Scientist: The target is a type II toxin-antitoxin system RelE/ParE family toxin from the Terrabacteria group.

Target sequence: MYEIIFYDTADGKCPVQDFLDSLDSKFLAKTLRTIDLLETNGPLLREPYSKPLENGIFELRTKHGSDINRVFYFFIIGQKIILTNGIIKKTNKTPKSAIDLAKKYKTDYEWRHRNEQL

Starting nanobody, numbered sequentially along the chain: QVQLVESGGGLVQAGGSLRLSCAASGFISNIANIAWYRQAPGKEREWVAAIIPRGGRIRYADSVKGRFTISRDNAKNTVYLQMNSLKPEDTAVYYCNVEEERGYWDYYDYWGQGTQVTVSA

A model of the two together, with the target as the first chain:
Amino acid sequence: MYEIIFYDTADGKCPVQDFLDSLDSKFLAKTLRTIDLLETNGPLLREPYSKPLENGIFELRTKHGSDINRVFYFFIIGQKIILTNGIIKKTNKTPKSAIDLAKKYKTDYEWRHRNEQL
Amino acid sequence: QVQLVESGGGLVQAGGSLRLSCAASGFISNIANIAWYRQAPGKEREWVAAIIPRGGRIRYADSVKGRFTISRDNAKNTVYLQMNSLKPEDTAVYYCNVEEERGYWDYYDYWGQGTQVTVSA
């Protein structure tokens, strides 16, 4: 359905991969399941799994016990979804710093790929 | 109804090997995670290794990487932990865990009763 792409920084780091690598196996398994739901449903994915934020950024939510992780993403042309970064917070409100980082990564991605037509 | 039973524990000298088995008494549909945990006396239970069936992913705790191998035989409903190059610090009760997805955000954990592994110096 949609292609899931992990954002890479200009120096070759992958924030989402680093985040996934930090998760215990149960939380990772659930997070991968939620990413599969995003791949299948794309823009149709809704709460509790997905929540729109600002500037075209969405959060993908995975629950494990009392913890919720959030993976931020945005859409690009061609049925593609770019995952930017992830966090774990127990609060029900996403920190501004995490959203700002997702916006920074989105801007970086769009600039570096601005000449990729089709 | 479904029970997990660990076996294969025992006393072994440092540098030795053991193979743990975990057999399920019945069918568990829709397995999200399969794992081994261990608990040493006076310590909290810690994760050791896991199989995530989605994508065939396998993970190990840093303390056991290169020494332990997790595997499963679906036909026998059995999960294994091959433990090589054992150290005294591997001494613990080892528990097998299977997590079933029963619905979205609705998971059930099956736990075994554990098998003792003792590694002498």

Colleague: The structures and binding outcomes here are all computational predictions, and none has been measured.

Scientist: The first step makes I52L and Y104S in the binder. I52 in CDR2 rests against the target's S25, L28 and A29, while Y104 in CDR3 hydrogen-bonds to target T34 and touches L37 and Y49. What happens?

Colleague: Predicted affinity is lower, so the starting design remains the baseline. On the target, the leucine reaches only L32, and the serine lies against P48 and Y49. Both positions give up contacts, and either could be responsible.

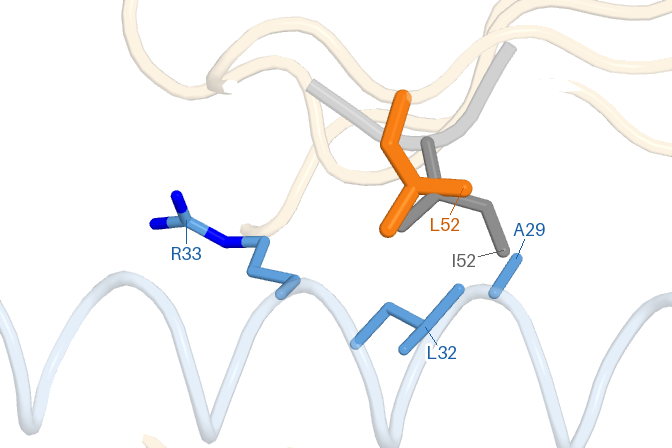
I52L is shown near target A29, L32 and R33, with the old binder laid onto the new pose, the old side chain gray, the new one orange and target residues blue. These views use one predicted model apiece and draw its polar contacts as dashes; the description keeps to bonds found in a majority of the models.

Scientist: What about R59F with Y107A? The binder's R59 in CDR2 touches target L28, and its Y107 in CDR3 lies against target K30.

Colleague: Predicted affinity is far lower. The binder cannot be placed reliably, so its new contacts are unknown. Losing the arginine's charge or the ring beside the target's lysine might matter, but this step cannot separate them.

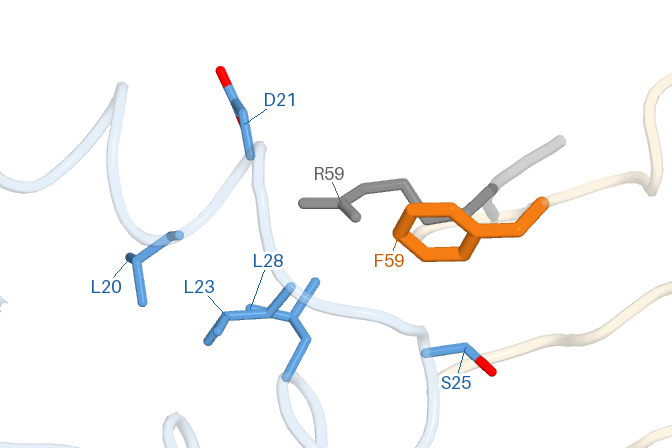
R59F is shown with target L20, D21, L23, S25 and L28.

Scientist: The binder's D109, in CDR3, forms a salt bridge with target K26. How does D109S fare?

Colleague: It lowers predicted affinity and leaves the binding geometry uncertain. A short, neutral serine cannot replace the aspartate's attraction to the lysine, which probably explains the loss.

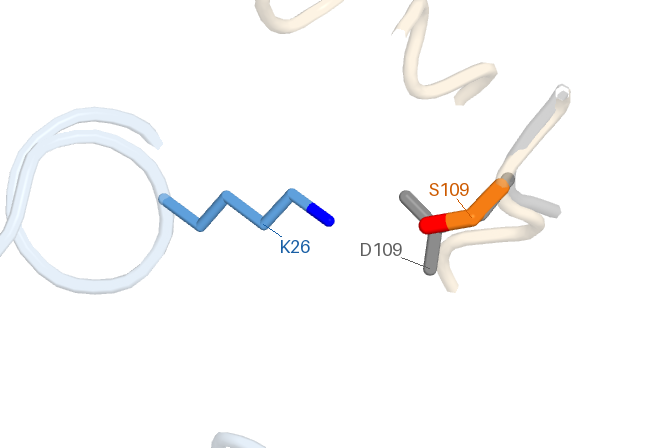
D109S is shown beside target K26, with the variant laid onto the earlier design's pose.

Scientist: Suppose the binder takes R59Y and Y104W, changing the arginine against target L28 and the tyrosine against target T34, L37 and Y49.

Colleague: The pair has much lower predicted affinity, with no dependable model of the complex. Tryptophan may be too bulky here, or an aromatic ring may be a poor substitute for the arginine. The baseline is unchanged.

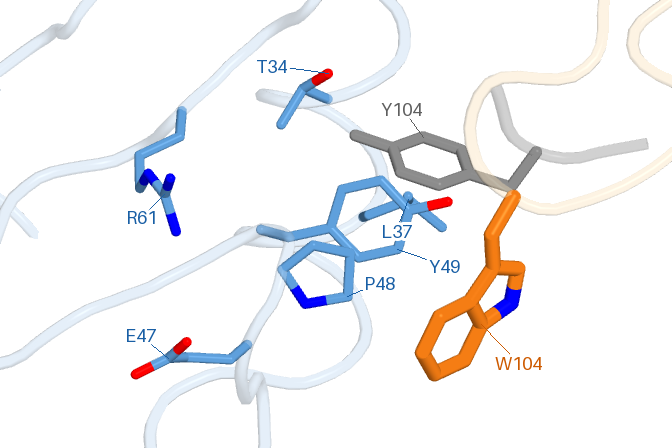
Y104W is shown among target T34, L37, E47, P48, Y49 and R61.

Scientist: And I52Y alone, where the binder's isoleucine meets S25, L28 and A29 on a target helix?

Colleague: Predicted affinity is higher, and I52Y enters the baseline. The tyrosine keeps those contacts, extends to target L32 and hydrogen-bonds to both the side chain and backbone of S25. It seems to suit this mixed surface, with a ring to cover the nonpolar residues and a hydroxyl for the serine.

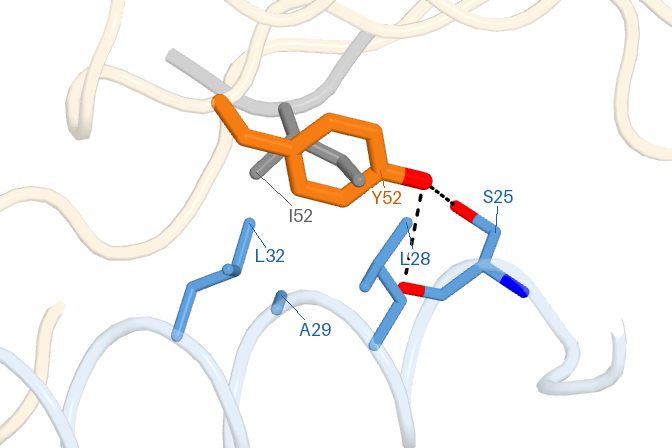
I52Y is shown against target S25, L28, A29 and L32.

Scientist: In this baseline, binder Y104 touches target P48 and makes a backbone hydrogen bond to Y49. What does Y104I do?

Colleague: Predicted affinity is about the same, so the tyrosine stays. Isoleucine sits against both of those target loop residues, suggesting that an aromatic ring is dispensable here.

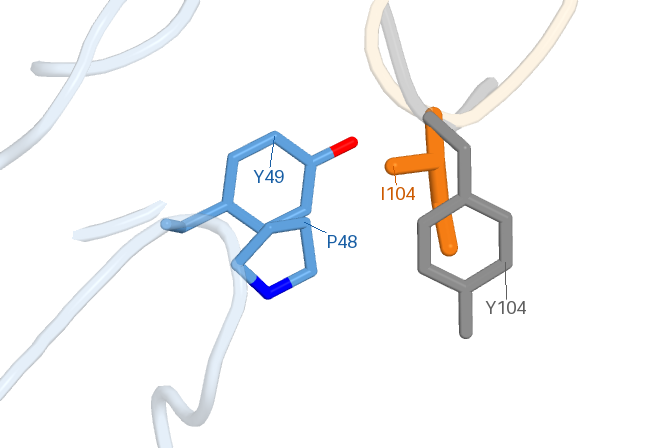
Y104I is shown beside target P48 and Y49.

Scientist: The next step combines A50W and Y107F. Binder A50 in CDR2 only grazes target S25, and binder Y107 now contacts target K30 and R33.

Colleague: Predicted affinity falls sharply, and no reliable arrangement emerges. Tryptophan could crowd a space that holds only a methyl group, though this step also removes the tyrosine's hydroxyl.

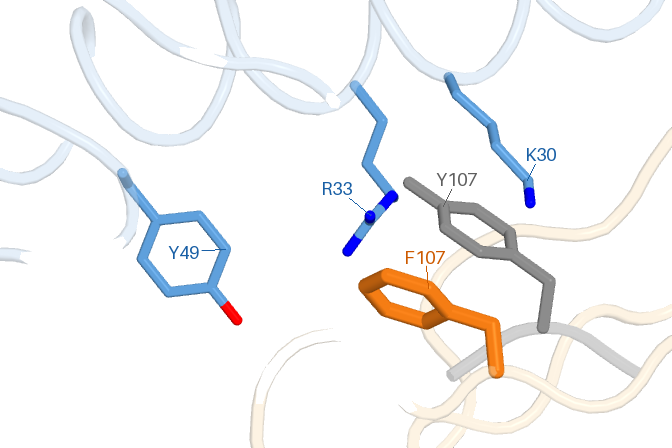
Y107F is shown with target K30, R33 and Y49.

Scientist: How about N33G with Y52I? Binder N33 in CDR1 touches target A29, while binder Y52 bonds to target S25 and covers L28, A29 and L32.

Colleague: Predicted affinity is far lower, and the contacts are too uncertain to describe. Returning to isoleucine undoes the earlier gain, and glycine may add to the cost by loosening CDR1.

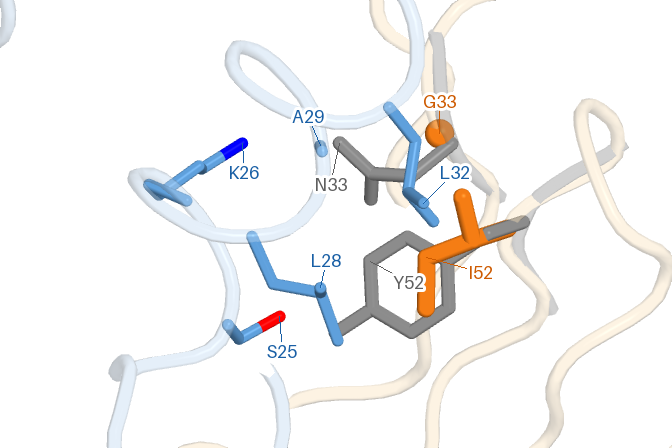
Y52I and N33G are shown near target S25, K26, L28, A29 and L32, with the variant laid onto the earlier design's pose.

Scientist: Binder N30 in CDR1 hydrogen-bonds to target R33, and binder A50 just reaches target S25. What comes of N30I and A50V?

Colleague: A much lower predicted affinity. The isoleucine still touches target R33 but cannot hydrogen-bond through its side chain, and the valine hardly meets S25. The binder also loses hydrogen bonds from W47 and Y52 to target S25, and from Y104 to target Y49. The branched valine may nudge its neighbours, but its effect is not isolated.

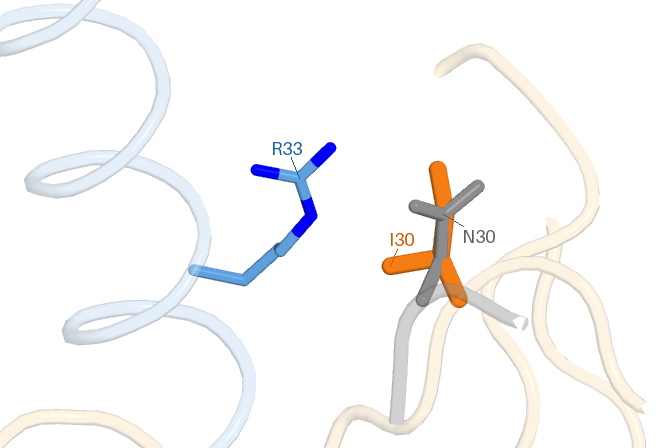
N30I is shown next to target R33.

Scientist: E101T replaces a CDR3 glutamate that lies along target R33 and forms a salt bridge with it. What is the result?

Colleague: Predicted affinity drops a long way. Threonine scarcely reaches the arginine, so the glutamate's length and negative charge both appear useful.

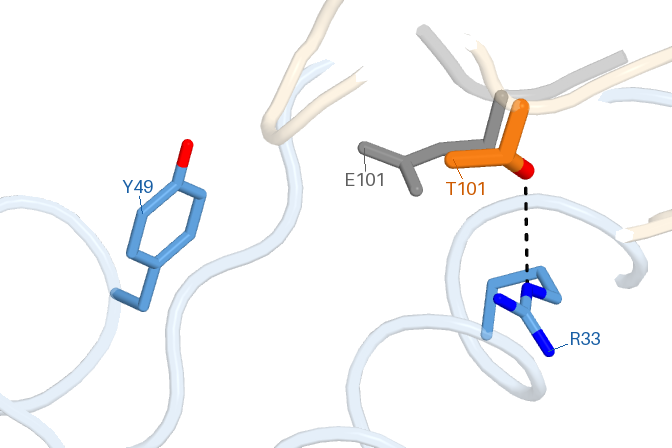
E101T is shown with target R33 and Y49.

Scientist: And R57E? That CDR2 arginine hydrogen-bonds to target Q17 and leans on L32.

Colleague: The variant is far lower in predicted affinity and has no trustworthy placement. Glutamate reverses the charge, shortens the reach and cannot donate a side-chain hydrogen bond, any of which could contribute.

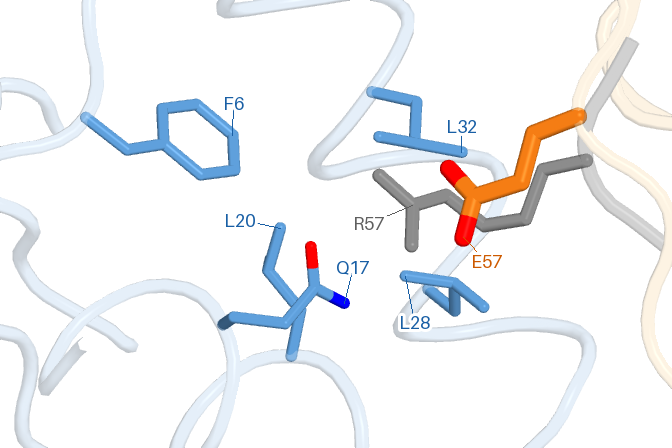
R57E is shown among target F6, Q17, L20, L28 and L32.

Scientist: The binder's W105 in CDR3 nestles among target P48, Y49, R61, T62 and K63. What happens with W105F?

Colleague: Predicted affinity is lower. Phenylalanine retains target P48, Y49 and K63 but loses R61 and T62, and binder Y104 loses its backbone hydrogen bond. The larger tryptophan probably spans the target's loop and strand more fully.

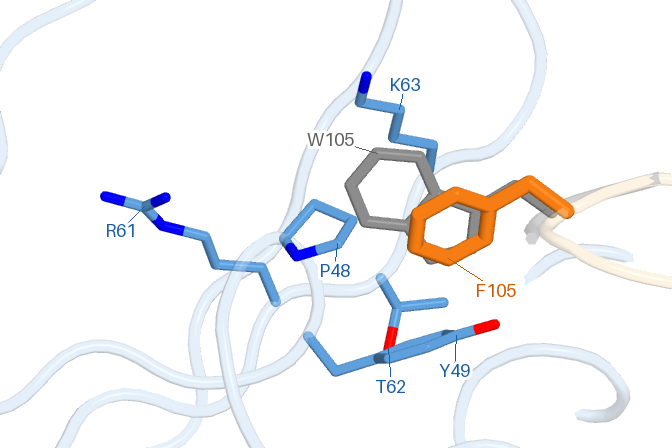
W105F is shown with target P48, Y49, R61, T62 and K63.

Scientist: Now take Y52I with Y108E. Binder Y52 covers target S25, L28, A29 and L32, whereas Y108 in CDR3 has no consistent target contact.

Colleague: Predicted affinity goes down, so the baseline still carries only I52Y. The isoleucine lacks the hydrogen bonds to target S25 and the reach to L32, and the glutamate finds no lasting partner. The reversion could account for the loss, leaving the effect of Y108E unclear.

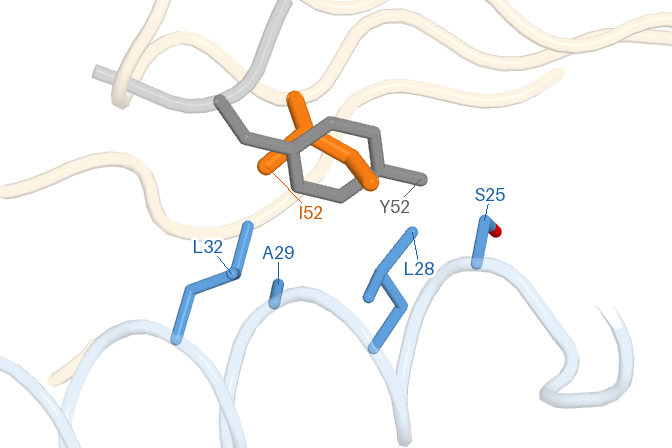
Y52I is shown against target S25, L28, A29 and L32.

Scientist: What about A32I with R54Y? Binder A32 in CDR1 touches target A29. Binder R54 in CDR2 lies against target L32, I35 and D36, with salt bridges to D36 and E39.

Colleague: Predicted affinity rises, and both substitutions join the baseline. The isoleucine contacts target A29, K30 and R33. The tyrosine lies along target L32, I35, D36 and E39, hydrogen-bonding to E39. Fuller coverage of the helix may outweigh the lost salt bridges, though neither substitution can take the credit alone.

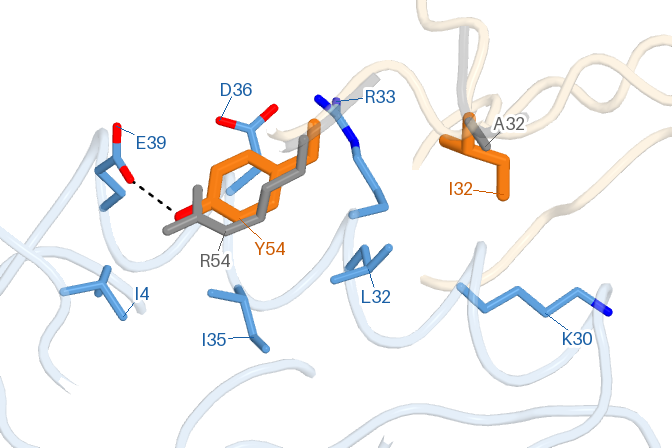
R54Y and A32I are shown with target I4, K30, L32, R33, I35, D36 and E39.

Scientist: Y54K then changes that binder tyrosine, with its contacts from target L32 to E39. How does it compare?

Colleague: Its predicted affinity is lower. Lysine touches only target D36, and the hydrogen bond to E39 is gone. A positive charge alone seems insufficient beside these acidic residues, since both arginine and tyrosine also cover the target's nonpolar L32 and I35.

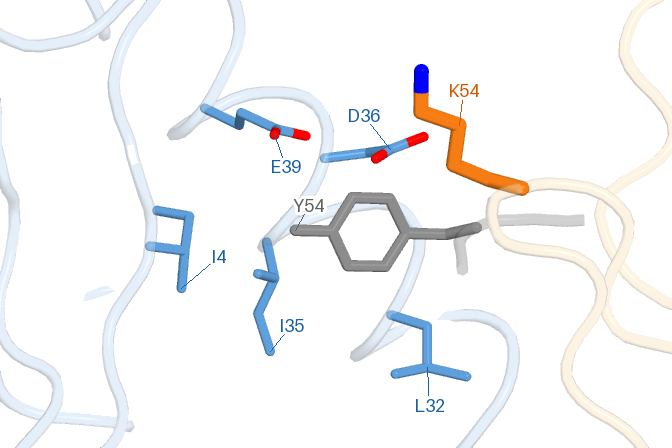
Y54K is shown near target I4, L32, I35, D36 and E39.

Scientist: Binder Y104 still touches target P48 and has its backbone bond to Y49. What does Y104R give?

Colleague: Essentially unchanged predicted affinity, so it is not kept. Arginine rests on target P48 and Y49, perhaps using the hydrocarbon part of its side chain in place of the ring.

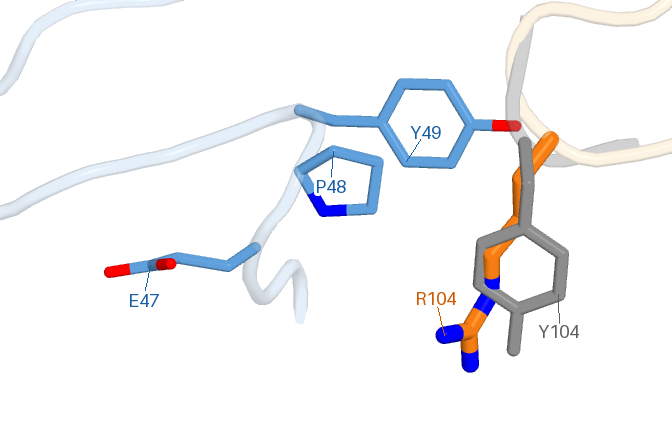
Y104R is shown beside target E47, P48 and Y49.

Scientist: And N30I with Y52G? Binder N30 now only brushes target R33, while binder Y52 bonds to target S25 and covers L28, A29 and L32.

Colleague: Predicted affinity is much lower. The isoleucine remains peripheral, the glycine makes no stable contact, and binder Y54 loses its packing against target L32, I35 and D36. A new salt bridge from binder R57 to target D36 does not compensate. Removing the ring is the likelier cause, although both substitutions may contribute.

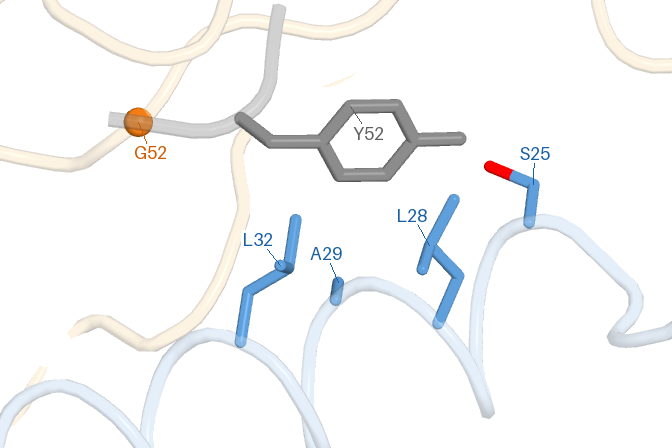
Y52G is shown with target S25, L28, A29 and L32.

Scientist: This step pairs A50G with Y107F, changing the binder alanine that skims target S25 and the tyrosine against target K30.

Colleague: Predicted affinity holds about level, and neither is carried forward. Glycine has no persistent contact, while phenylalanine stays against target K30. The hydroxyl therefore looks dispensable, which points to tryptophan as the likely problem in the earlier A50W and Y107F pair.

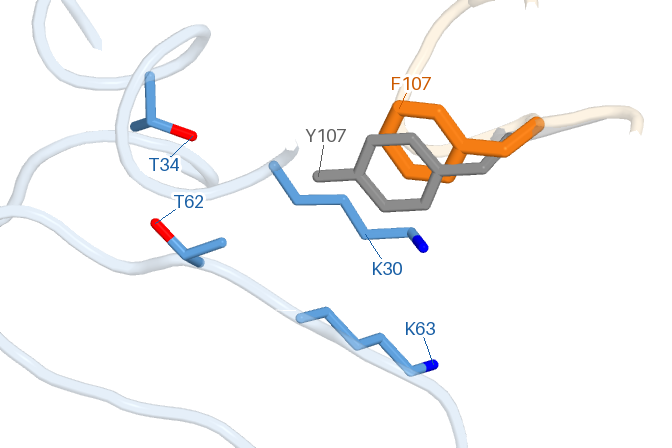
Y107F is shown near target K30, T34, T62 and K63.

Scientist: What does Y104V do to the binder, replacing the tyrosine that touches target P48 and makes a backbone bond to Y49?

Colleague: Predicted affinity is higher, making this the baseline. Valine sits against target P48 and Y49, and binder N33 gains a hydrogen bond to target S25, although binder E101 loses its bond to Y49. A compact side chain may fit the loop well, but isoleucine and arginine touch the same residues without a gain, so the contacts do not fully explain it.

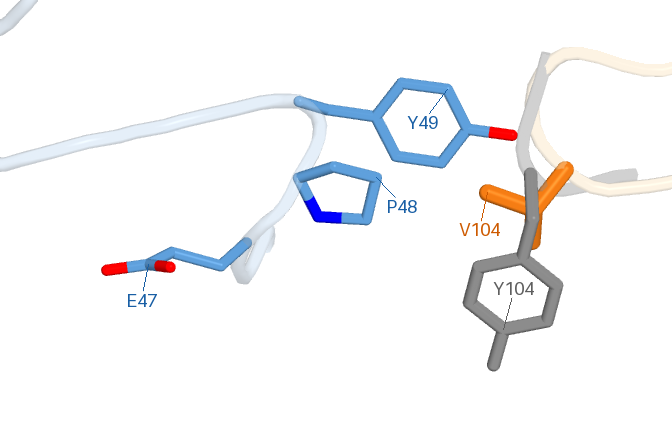
Y104V is shown beside target E47, P48 and Y49.

Scientist: Which design comes out best overall?

Colleague: The one carrying A32I, I52Y, R54Y and Y104V. Its predicted affinity is far higher than the starting design's, and its interface is modelled with confidence.

Its sequence is: QVQLVESGGGLVQAGGSLRLSCAASGFISNIINIAWYRQAPGKEREWVAAIYPYGGRIRYADSVKGRFTISRDNAKNTVYLQMNSLKPEDTAVYYCNVEEERGVWDYYDYWGQGTQVTVSA

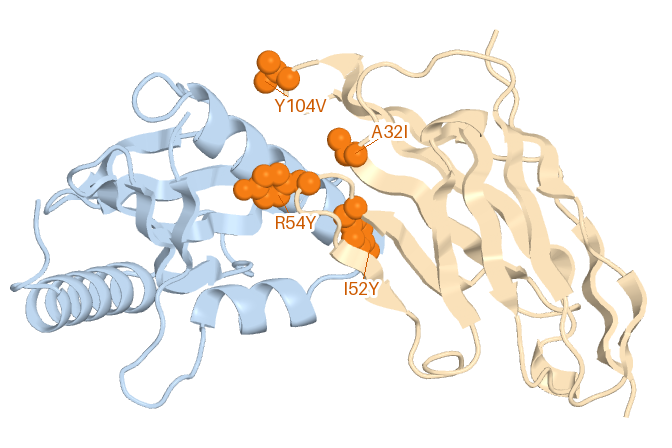
The whole final complex is shown with the target pale blue, the binder pale orange and the side chains that differ from the start as orange spheres.

Scientist: So what does this target want from a binder?

Colleague: The predictions favor broad coverage of the target's helical face from S25 to E39. Tyrosines at binder positions 52 and 54 offer rings for its nonpolar residues and hydrogen bonds at either end, alongside isoleucine at 32, which is only assessed together with R54Y. Binder N33 and framework W47 also bond to target S25.

Around that core, they favor complementary charges: binder D109, E99 and E101 pair with target K26, K30 and R33, respectively, while binder R59 meets target D21 and binder R57 hydrogen-bonds to target Q17. In CDR3, they prefer valine at 104 against the target's loop and tryptophan at 105 between loop and strand, with a ring apparently sufficient at 107.

The binder changes they disfavor are shrinking Y52 or W105, putting lysine at 54, removing the acids at 101 or 109, and reversing the charge at 57. Larger residues at 50, aromatics at 59 and isoleucine at 30 also look best avoided, though that evidence comes only from paired substitutions.